Exploring a nanobody interface with an FeS cluster biogenesis protein

The target, an FeS cluster biogenesis domain-containing protein from unclassified Elusimicrobiota: MEIKDAAVAKLKEILAEEKKGSCLRIFMQGGCCGATVAMDIAGKPEKEDIEIAKDGLKVYVHKDAAAQLVTATLDCDKAGGIIIKGMPKDGGCGCH

The starting nanobody: EVQLVESGGGLVQAGGSLRLSCVASGITFPNGSMAWYRQPPGNERDWVATIFRRYTFYADSVKGRFTVSRDNAKNTLYLQMNSLEPEDTATYYCWDRANNIWGQGTLVTVSS

Backbone model:
């Protein structure tokens, strides 16, 4: 997964306002074969999360989401929202 | 008691716009995350957008078309949906992370 410099800067800003230990988590939400990747700010990473580090930023990805994020990019839109781009269209079913 | 009630769904033609509302009761509107999810007919629930404080996060499928916002004074979460496509047809749910509660959903149907 690629993290654009604009996203790194924005996420550092967000997390600087948070309690120490807070992080961005990317995880699977929903059921099997229809699960989608979701993002949220958490107070701590989960046990099965994989750490991705760039320029001092740490992002945590649940292992079940990691395969779908290989081609993904975290970016920041001009309004300051964080978006995830480049997700595979058919990669949502990882039950196999 | 905490409850979330969605509204604003309906039938709209492709290219149109809708604004969904989710009114929270029984809670102080949290600094934590709230989110919109959607369940297309016959499919599983998909993440749409998350708001945490003033920060917003979007799925790729809705970027640039949908905007999540909230009004803490009214305990209301909004989803502004523009440039709607038939693929956006779904029941839309709001979710409050702090209490792990879901609303009952509001149906959006986008016709071609």
């Amino acid at each position: 997964m690629e993290i654009k410099d604009a996203a790194v800067a924005k996420l550092k800003e967000i997390l600087a306002e948070e309690k120490k230990g807070s992080c961005l988590r990317i995880f699977m939400q929903g059921g099997c074969c229809g699960a989608t990747v979701a993002m949220d700010i958490a107070g701590k990473p989960e046990k099965e999360d994989i750490e991705i580090a760039k320029d001092g930023l740490k992002v945590y990805v649940h292992k079940d989401a990691a395969a779908q994020l290989v081609t993904a990019t975290l970016d920041c839109d001009k309004a300051g929202g964080i978006i995830i781009k480049g997700m595979p269209k058919d990669g949502g079913c990882g039950c196999h | 008691e905490v409850q979330l009630v969605e509204s604003g769904g309906g039938l709209v033609q492709a290219g149109g716009s809708l604004r969904l509302s989710c009114v929270a009761s029984g809670i102080t509107f949290p600094n934590g995350s709230m989110a919109w999810y959607r369940q297309p007919p016959g499919n599983e629930r998909d993440w749409v957008a998350t708001i945490f404080r003033r920060y917003t996060f979007y799925a790729d499928s809705v970027k640039g078309r949908f905007t999540v916002s909230r009004d803490n004074a009214k305990n209301t979460l909004y989803l502004q949906m523009n440039s709607l496509e038939p693929e956006d047809t779904a029941t839309y749910y709001c979710w409050d992370r702090a209490n792990n509660i879901w609303g009952q959903g509001t149906l959006v149907t986008v016709s071609s």

The site spans a target helix bearing Ile14 and Glu17, neighbouring Glu18, and strands bearing Met39, Asp40, Ile41 and Ile82. Numbering runs sequentially along each chain, and every mutation is in the binder. All structures and outcomes here are computed, with none confirmed by experiment.

What happens with valine in place of Thr56 and arginine in place of Tyr58, in CDR2? Both original residues hydrogen-bond backbone to backbone with target Ile82, and Tyr58 rests against target Ile83. The score is essentially unchanged, so the starting design remains the running best. Arg58 forms a salt bridge with target Asp77, and both backbone bonds survive, probably because they need no particular side chain.

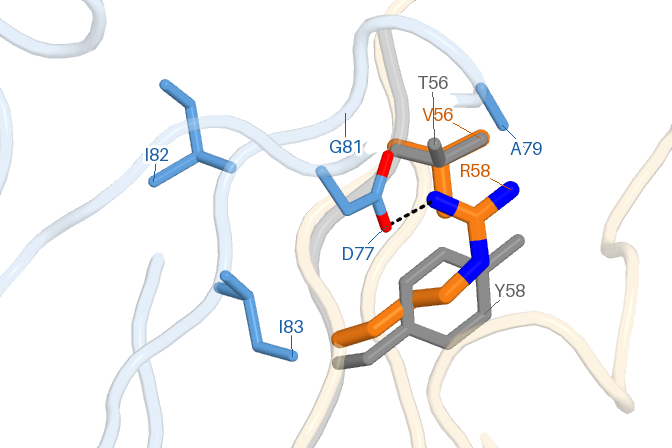
Val56 and Arg58 near target Asp77, Ile82 and Ile83, with old side chains gray, new ones orange and target residues blue. Dashes in these pictures mark polar contacts in a single prediction; the text follows the consensus of the predictions, so the two can differ.

How about tyrosine in place of Ser33, a CDR1 residue hydrogen-bonded to target Asp40, and phenylalanine in place of Thr56, paired with target Ile82? This step is predicted to weaken binding greatly. No reliable complex emerges, so crowding by either ring is only a guess.

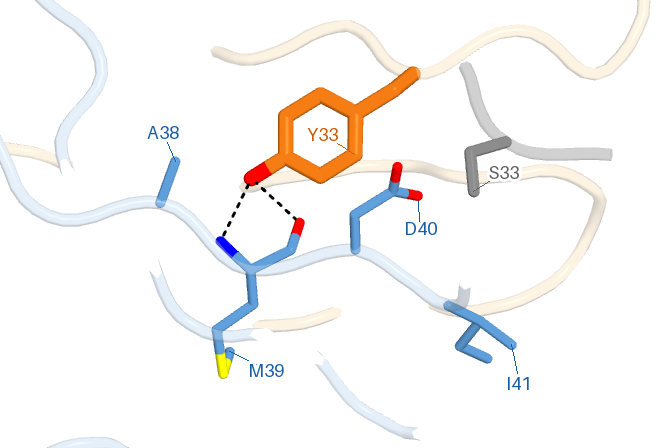
Tyr33 beside target Ala38, Met39, Asp40 and Ile41.

What follows from isoleucine in place of Phe57, arginine in place of Trp95 and serine in place of Arg97? Phe57 lies against target Leu24, Met39, Ile41 and Ile82; in CDR3, Trp95 grazes target Asp40 and Arg97 forms a salt bridge with it. The score holds about level, and the running best stays. In a shifted pose, Ile57 retains Met39 and Ile82, while Arg95 takes over the salt bridge, perhaps compensating for Arg97.

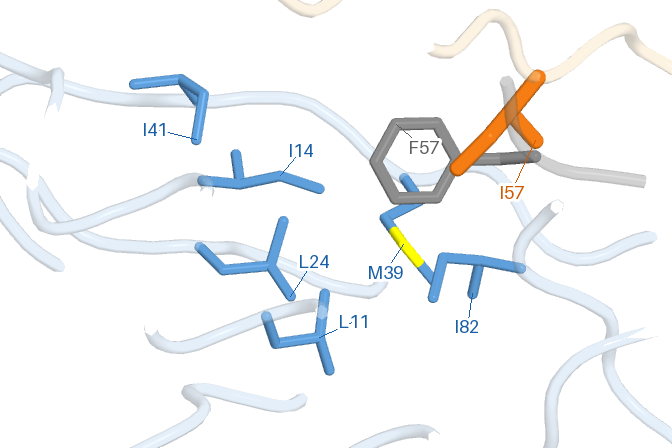
Ile57 among target Leu24, Met39, Ile41 and Ile82.

And lysine in place of both Arg54 and Thr56, with methionine in place of Phe57? Arg54 pairs with target Glu13 and Glu17, Thr56 bonds to target Ile82, and Phe57 covers the hydrophobic patch around target Met39. The variant is far inferior by the score. Its placement is too uncertain to show why, although position 54 keeps its charge.

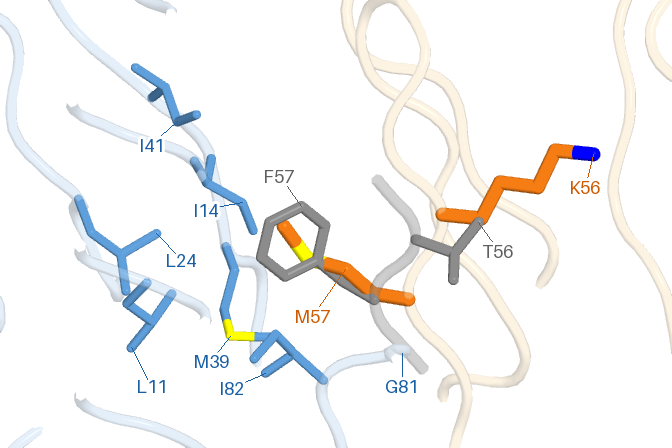
Lys56 and Met57 near target Met39, Ile41 and Ile82.

What does phenylalanine in place of Tyr55 do, alongside leucine in place of Phe57? Tyr55 touches target Lys10 and Ile14 and hydrogen-bonds to Glu17, while Phe57 covers the hydrophobic patch. Predicted binding weakens sharply. The model finds no dependable arrangement; losing the tyrosine hydroxyl may contribute, but so may the smaller side chain at 57.

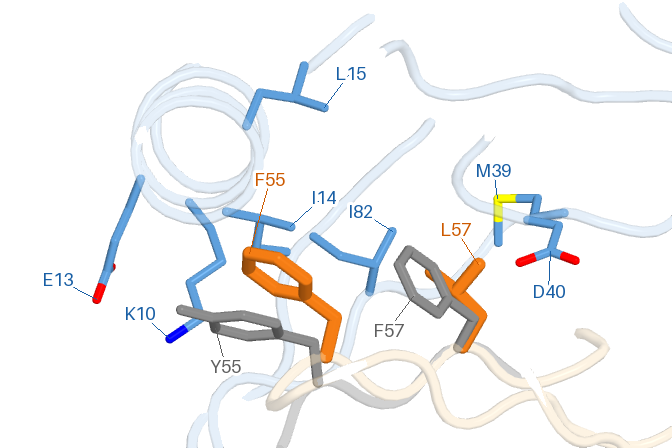
Phe55 and Leu57, laid onto the earlier design's pose, near target Ile14, Met39 and Ile82.

What about threonine in place of Arg54 and tryptophan in place of Tyr55, two residues that engage target Glu17? The result is inferior by the score. Trp55 lies along target Lys10, Glu13 and Ile14, but Thr54 has no lasting contact. Losing the salt bridges and hydrogen bond to this acidic helix probably costs more than the larger ring returns.

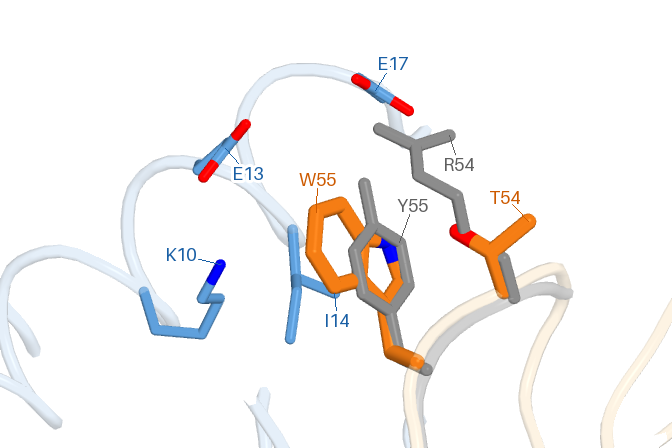
Thr54 and Trp55 by target Lys10, Glu13, Ile14 and Glu17.

How does the design respond to methionine in place of Phe52 and leucine in place of Thr56? Phe52 touches target Ile14, Glu18 and Ile41, and Thr56 bonds to target Ile82. This step is predicted to strengthen binding greatly and becomes the running best. The pose shifts: Met52 settles on target Met39, Asp40 and Ile41, Leu56 keeps the backbone bond, and binder Ser33 and Tyr37 bond to the backbones of target Met39 and Val37, respectively. A flexible chain at 52 may fit this strand better, though neither mutation is tested alone.

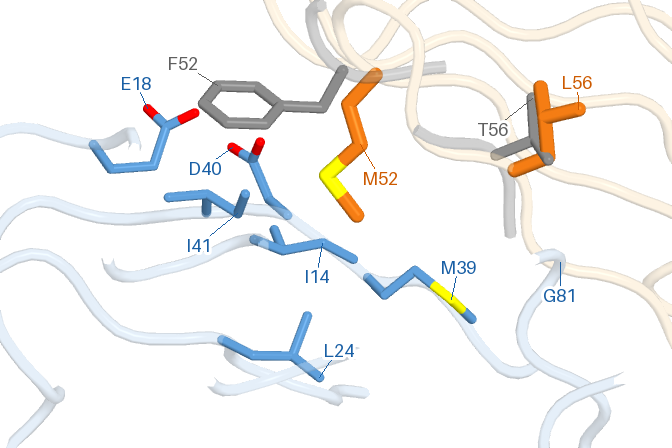
Met52 and Leu56 with target Ile14, Glu18, Met39, Asp40 and Ile41.

What comes of histidine in place of Met52, which lies on that strand, and tyrosine in place of Arg53, which forms a salt bridge with target Glu18? By the score, this is far inferior to the running best. His52 hydrogen-bonds to Glu18 but leaves target Met39 and Asp40, and Tyr53 finds no steady partner. The pose moves and the new bonds from binder Ser33 and Tyr37 disappear, likely adding to the loss.

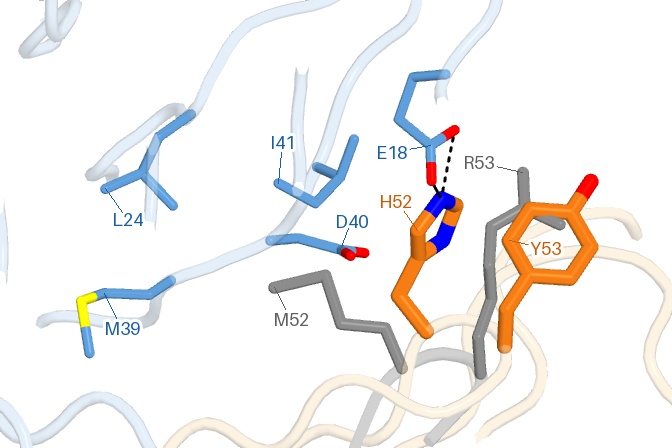
His52 and Tyr53 near target Glu18, Met39, Asp40 and Ile41.

And glycine in place of Pro30, aspartate in place of Asn31 and isoleucine in place of Met52? The two CDR1 residues have no stable target contact, while Met52 touches target Met39, Asp40 and Ile41. The trio is superior by the score and is carried forward. Ile52 keeps the same partners, Gly30 and Asp31 still have none, and binder Ser33 now leans on Asp40. The stiffer isoleucine may fit more snugly, though indirect CDR1 effects remain possible.

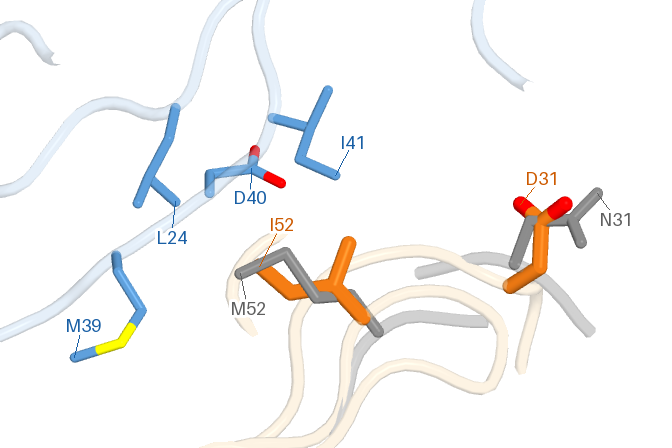
Asp31 and Ile52, with target Leu24, Met39, Asp40 and Ile41.

What results from leucine in place of Phe57, aspartate in place of Tyr58 and histidine in place of Arg97? These positions now touch, respectively, target Leu24, Met39 and Ile82; target Ile82 through Ile84; and target Phe27 and Asp40. The step is predicted to weaken binding. Leu57 loses Leu24, Asp58 sits near the like charge of target Asp77, and His97 reduces the Asp40 salt bridge to a hydrogen bond. Each could contribute.

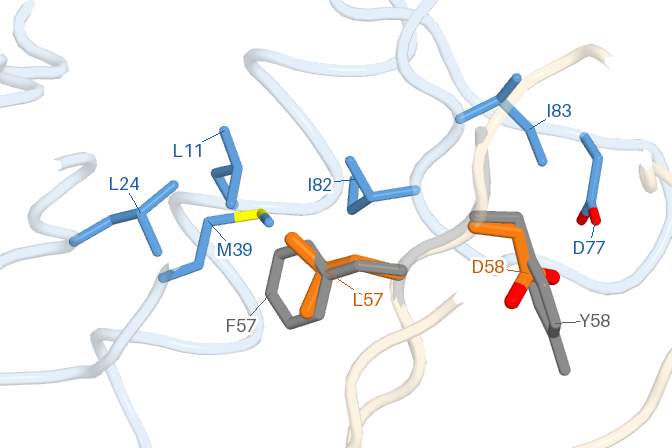
Leu57 and Asp58 near target Leu24, Met39, Asp77 and Ile82.

What about phenylalanine in place of Thr50, tryptophan in place of Ile52 and tyrosine in place of Arg97? Thr50 and Ile52 both touch target Met39, and Arg97 pairs with target Asp40. Modelled binding becomes much weaker. Phe50 reaches Met39 and Asp40, but Trp52 turns toward target Ile14 and Glu18, Tyr97 lacks the salt bridge, and binder Ser33 loses its bond to Met39. The rings may be too bulky for the earlier fit.

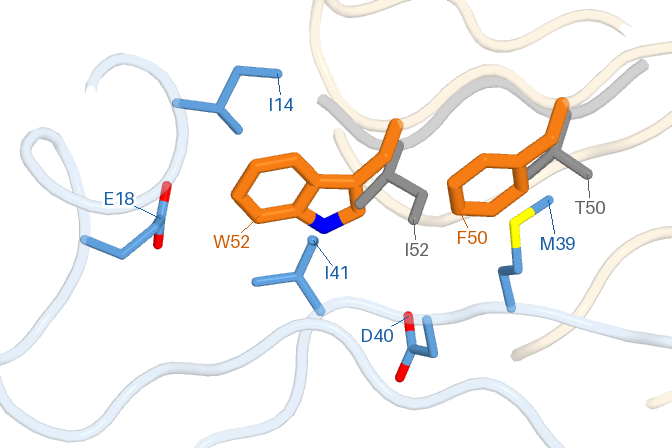
Phe50 and Trp52 with target Ile14, Glu18, Met39 and Asp40.

What does valine in place of Thr50 do alone, where threonine rests on target Met39? It is inferior by the score. Val50 only brushes Met39. Since the two residues are similar in size, threonine's hydroxyl may help position this contact.

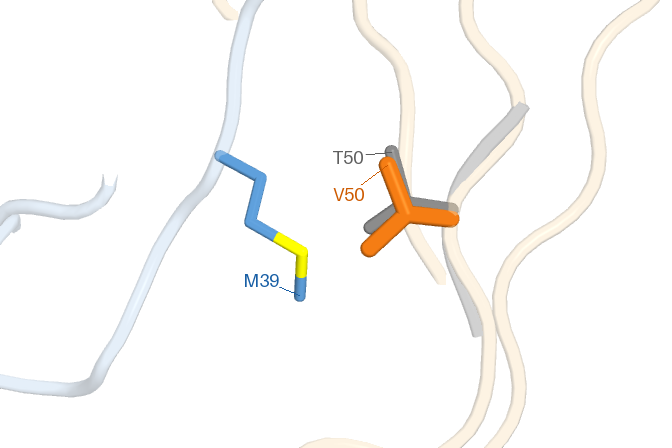
Val50 beside target Met39.

How about methionine in place of Ile52, against target Met39 through Ile41, and glycine in place of Asn100, hydrogen-bonded to target Gln29? The pair is predicted to weaken binding. Met52 keeps the same partners, while Gly100 loses contact. This fits a preference for isoleucine at 52, but the CDR3 mutation could equally be responsible.

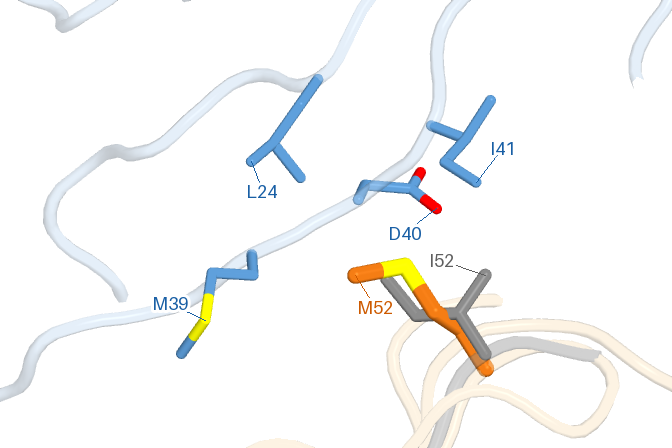
Met52 against target Leu24, Met39, Asp40 and Ile41.

What happens with serine in place of Ile52, phenylalanine in place of Tyr55 and tyrosine in place of Phe57? Ile52 and Phe57 both contact target Met39, and Tyr55 now hydrogen-bonds to target Glu17 and Glu18. The score marks this variant as far inferior. With no trustworthy structure, one can only suspect the extra polarity at the hydrophobic patch or the missing hydroxyl at 55.

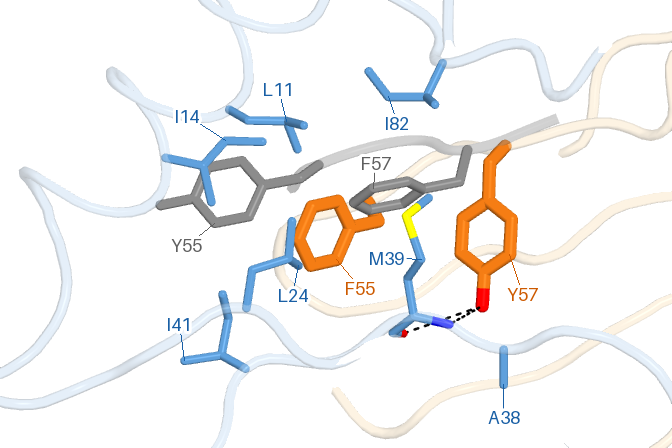
Phe55 and Tyr57 near target Ile14, Leu24, Met39 and Ile82.

And serine in place of Trp95, which now lies against target Phe27, Gln29 and Ala38? This mutation is predicted to strengthen binding and joins the running best. Ser95 has no persistent contact, but the binder's framework gains some: Gln39 bonds to the backbone of target Gly91, and Glu44 meets target Lys89 and Asp90. Removing the large ring may let the framework settle against this loop.

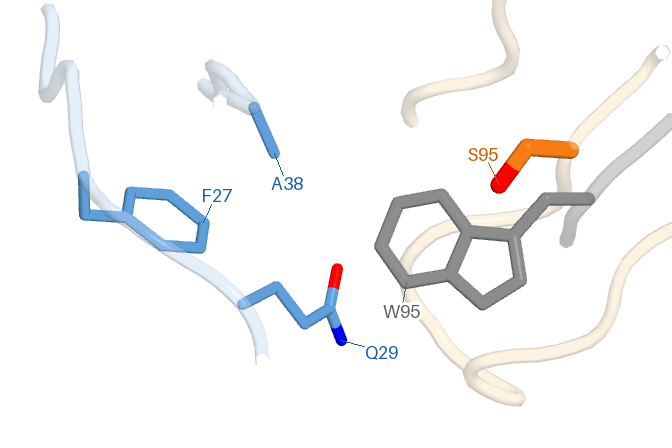
Ser95 with target Phe27, Gln29 and Ala38.

What follows from valine in place of Ile52, proline in place of Arg54 and asparagine in place of Tyr55? Ile52 sits on the target's Met39 strand, while Arg54 and Tyr55 both engage target Glu17. Predicted binding weakens severely. No convincing complex forms, leaving lost glutamate contacts or a loop distorted by proline as unconfirmed explanations.

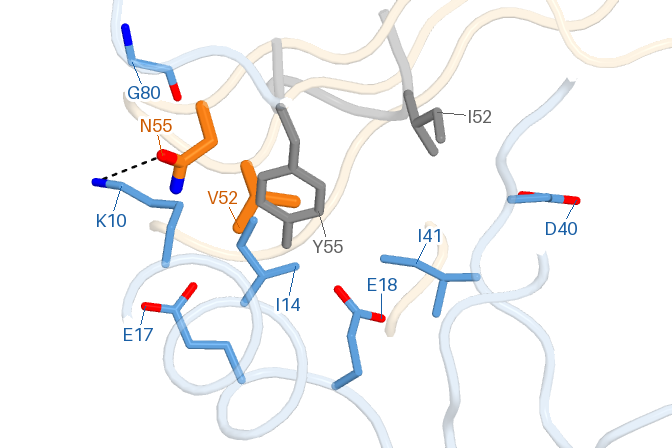
Val52 and Asn55 near target Ile14, Glu17, Glu18 and Ile41.

The best design overall carries Gly30, Asp31, Ile52, Leu56 and Ser95. It is far superior to the start by the score, and its interface is predicted with confidence.

Its sequence: EVQLVESGGGLVQAGGSLRLSCVASGITFGDGSMAWYRQPPGNERDWVATIIRRYLFYADSVKGRFTVSRDNAKNTLYLQMNSLEPEDTATYYCSDRANNIWGQGTLVTVSS

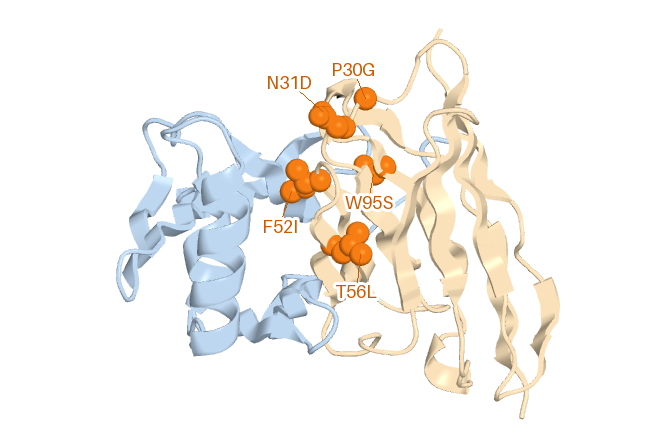
The final complex, with the target pale blue, the binder pale orange and side chains that differ from the start as orange spheres.

For this target, the predictions favor a binder that covers the hydrophobic patch around Met39 and meets the acidic residues beside it. On the binder, that means a medium aliphatic side chain at 52, threonine at 50 and phenylalanine at 57, although isoleucine there is tolerated in one combination. Binder Arg53, Arg54 and Tyr55 supply positive charge and hydrogen bonds to target Glu17 and Glu18, while Arg97 pairs with target Asp40. Binder positions 56 and 58 join the target's Ile82 strand through their backbones and accept some variety. Serine at 95 is favored over tryptophan, with binder Arg45 and Asp46 forming salt bridges to target Asp90 and Lys89 in the resulting model.

The predictions discourage large rings at binder positions 33, 50 and 52, polar residues at 52, negative charge near target Asp77, and removing the partners of the target's glutamates. These warnings come from combined mutations, so they are less certain than the single-mutation preferences at 50 and 95.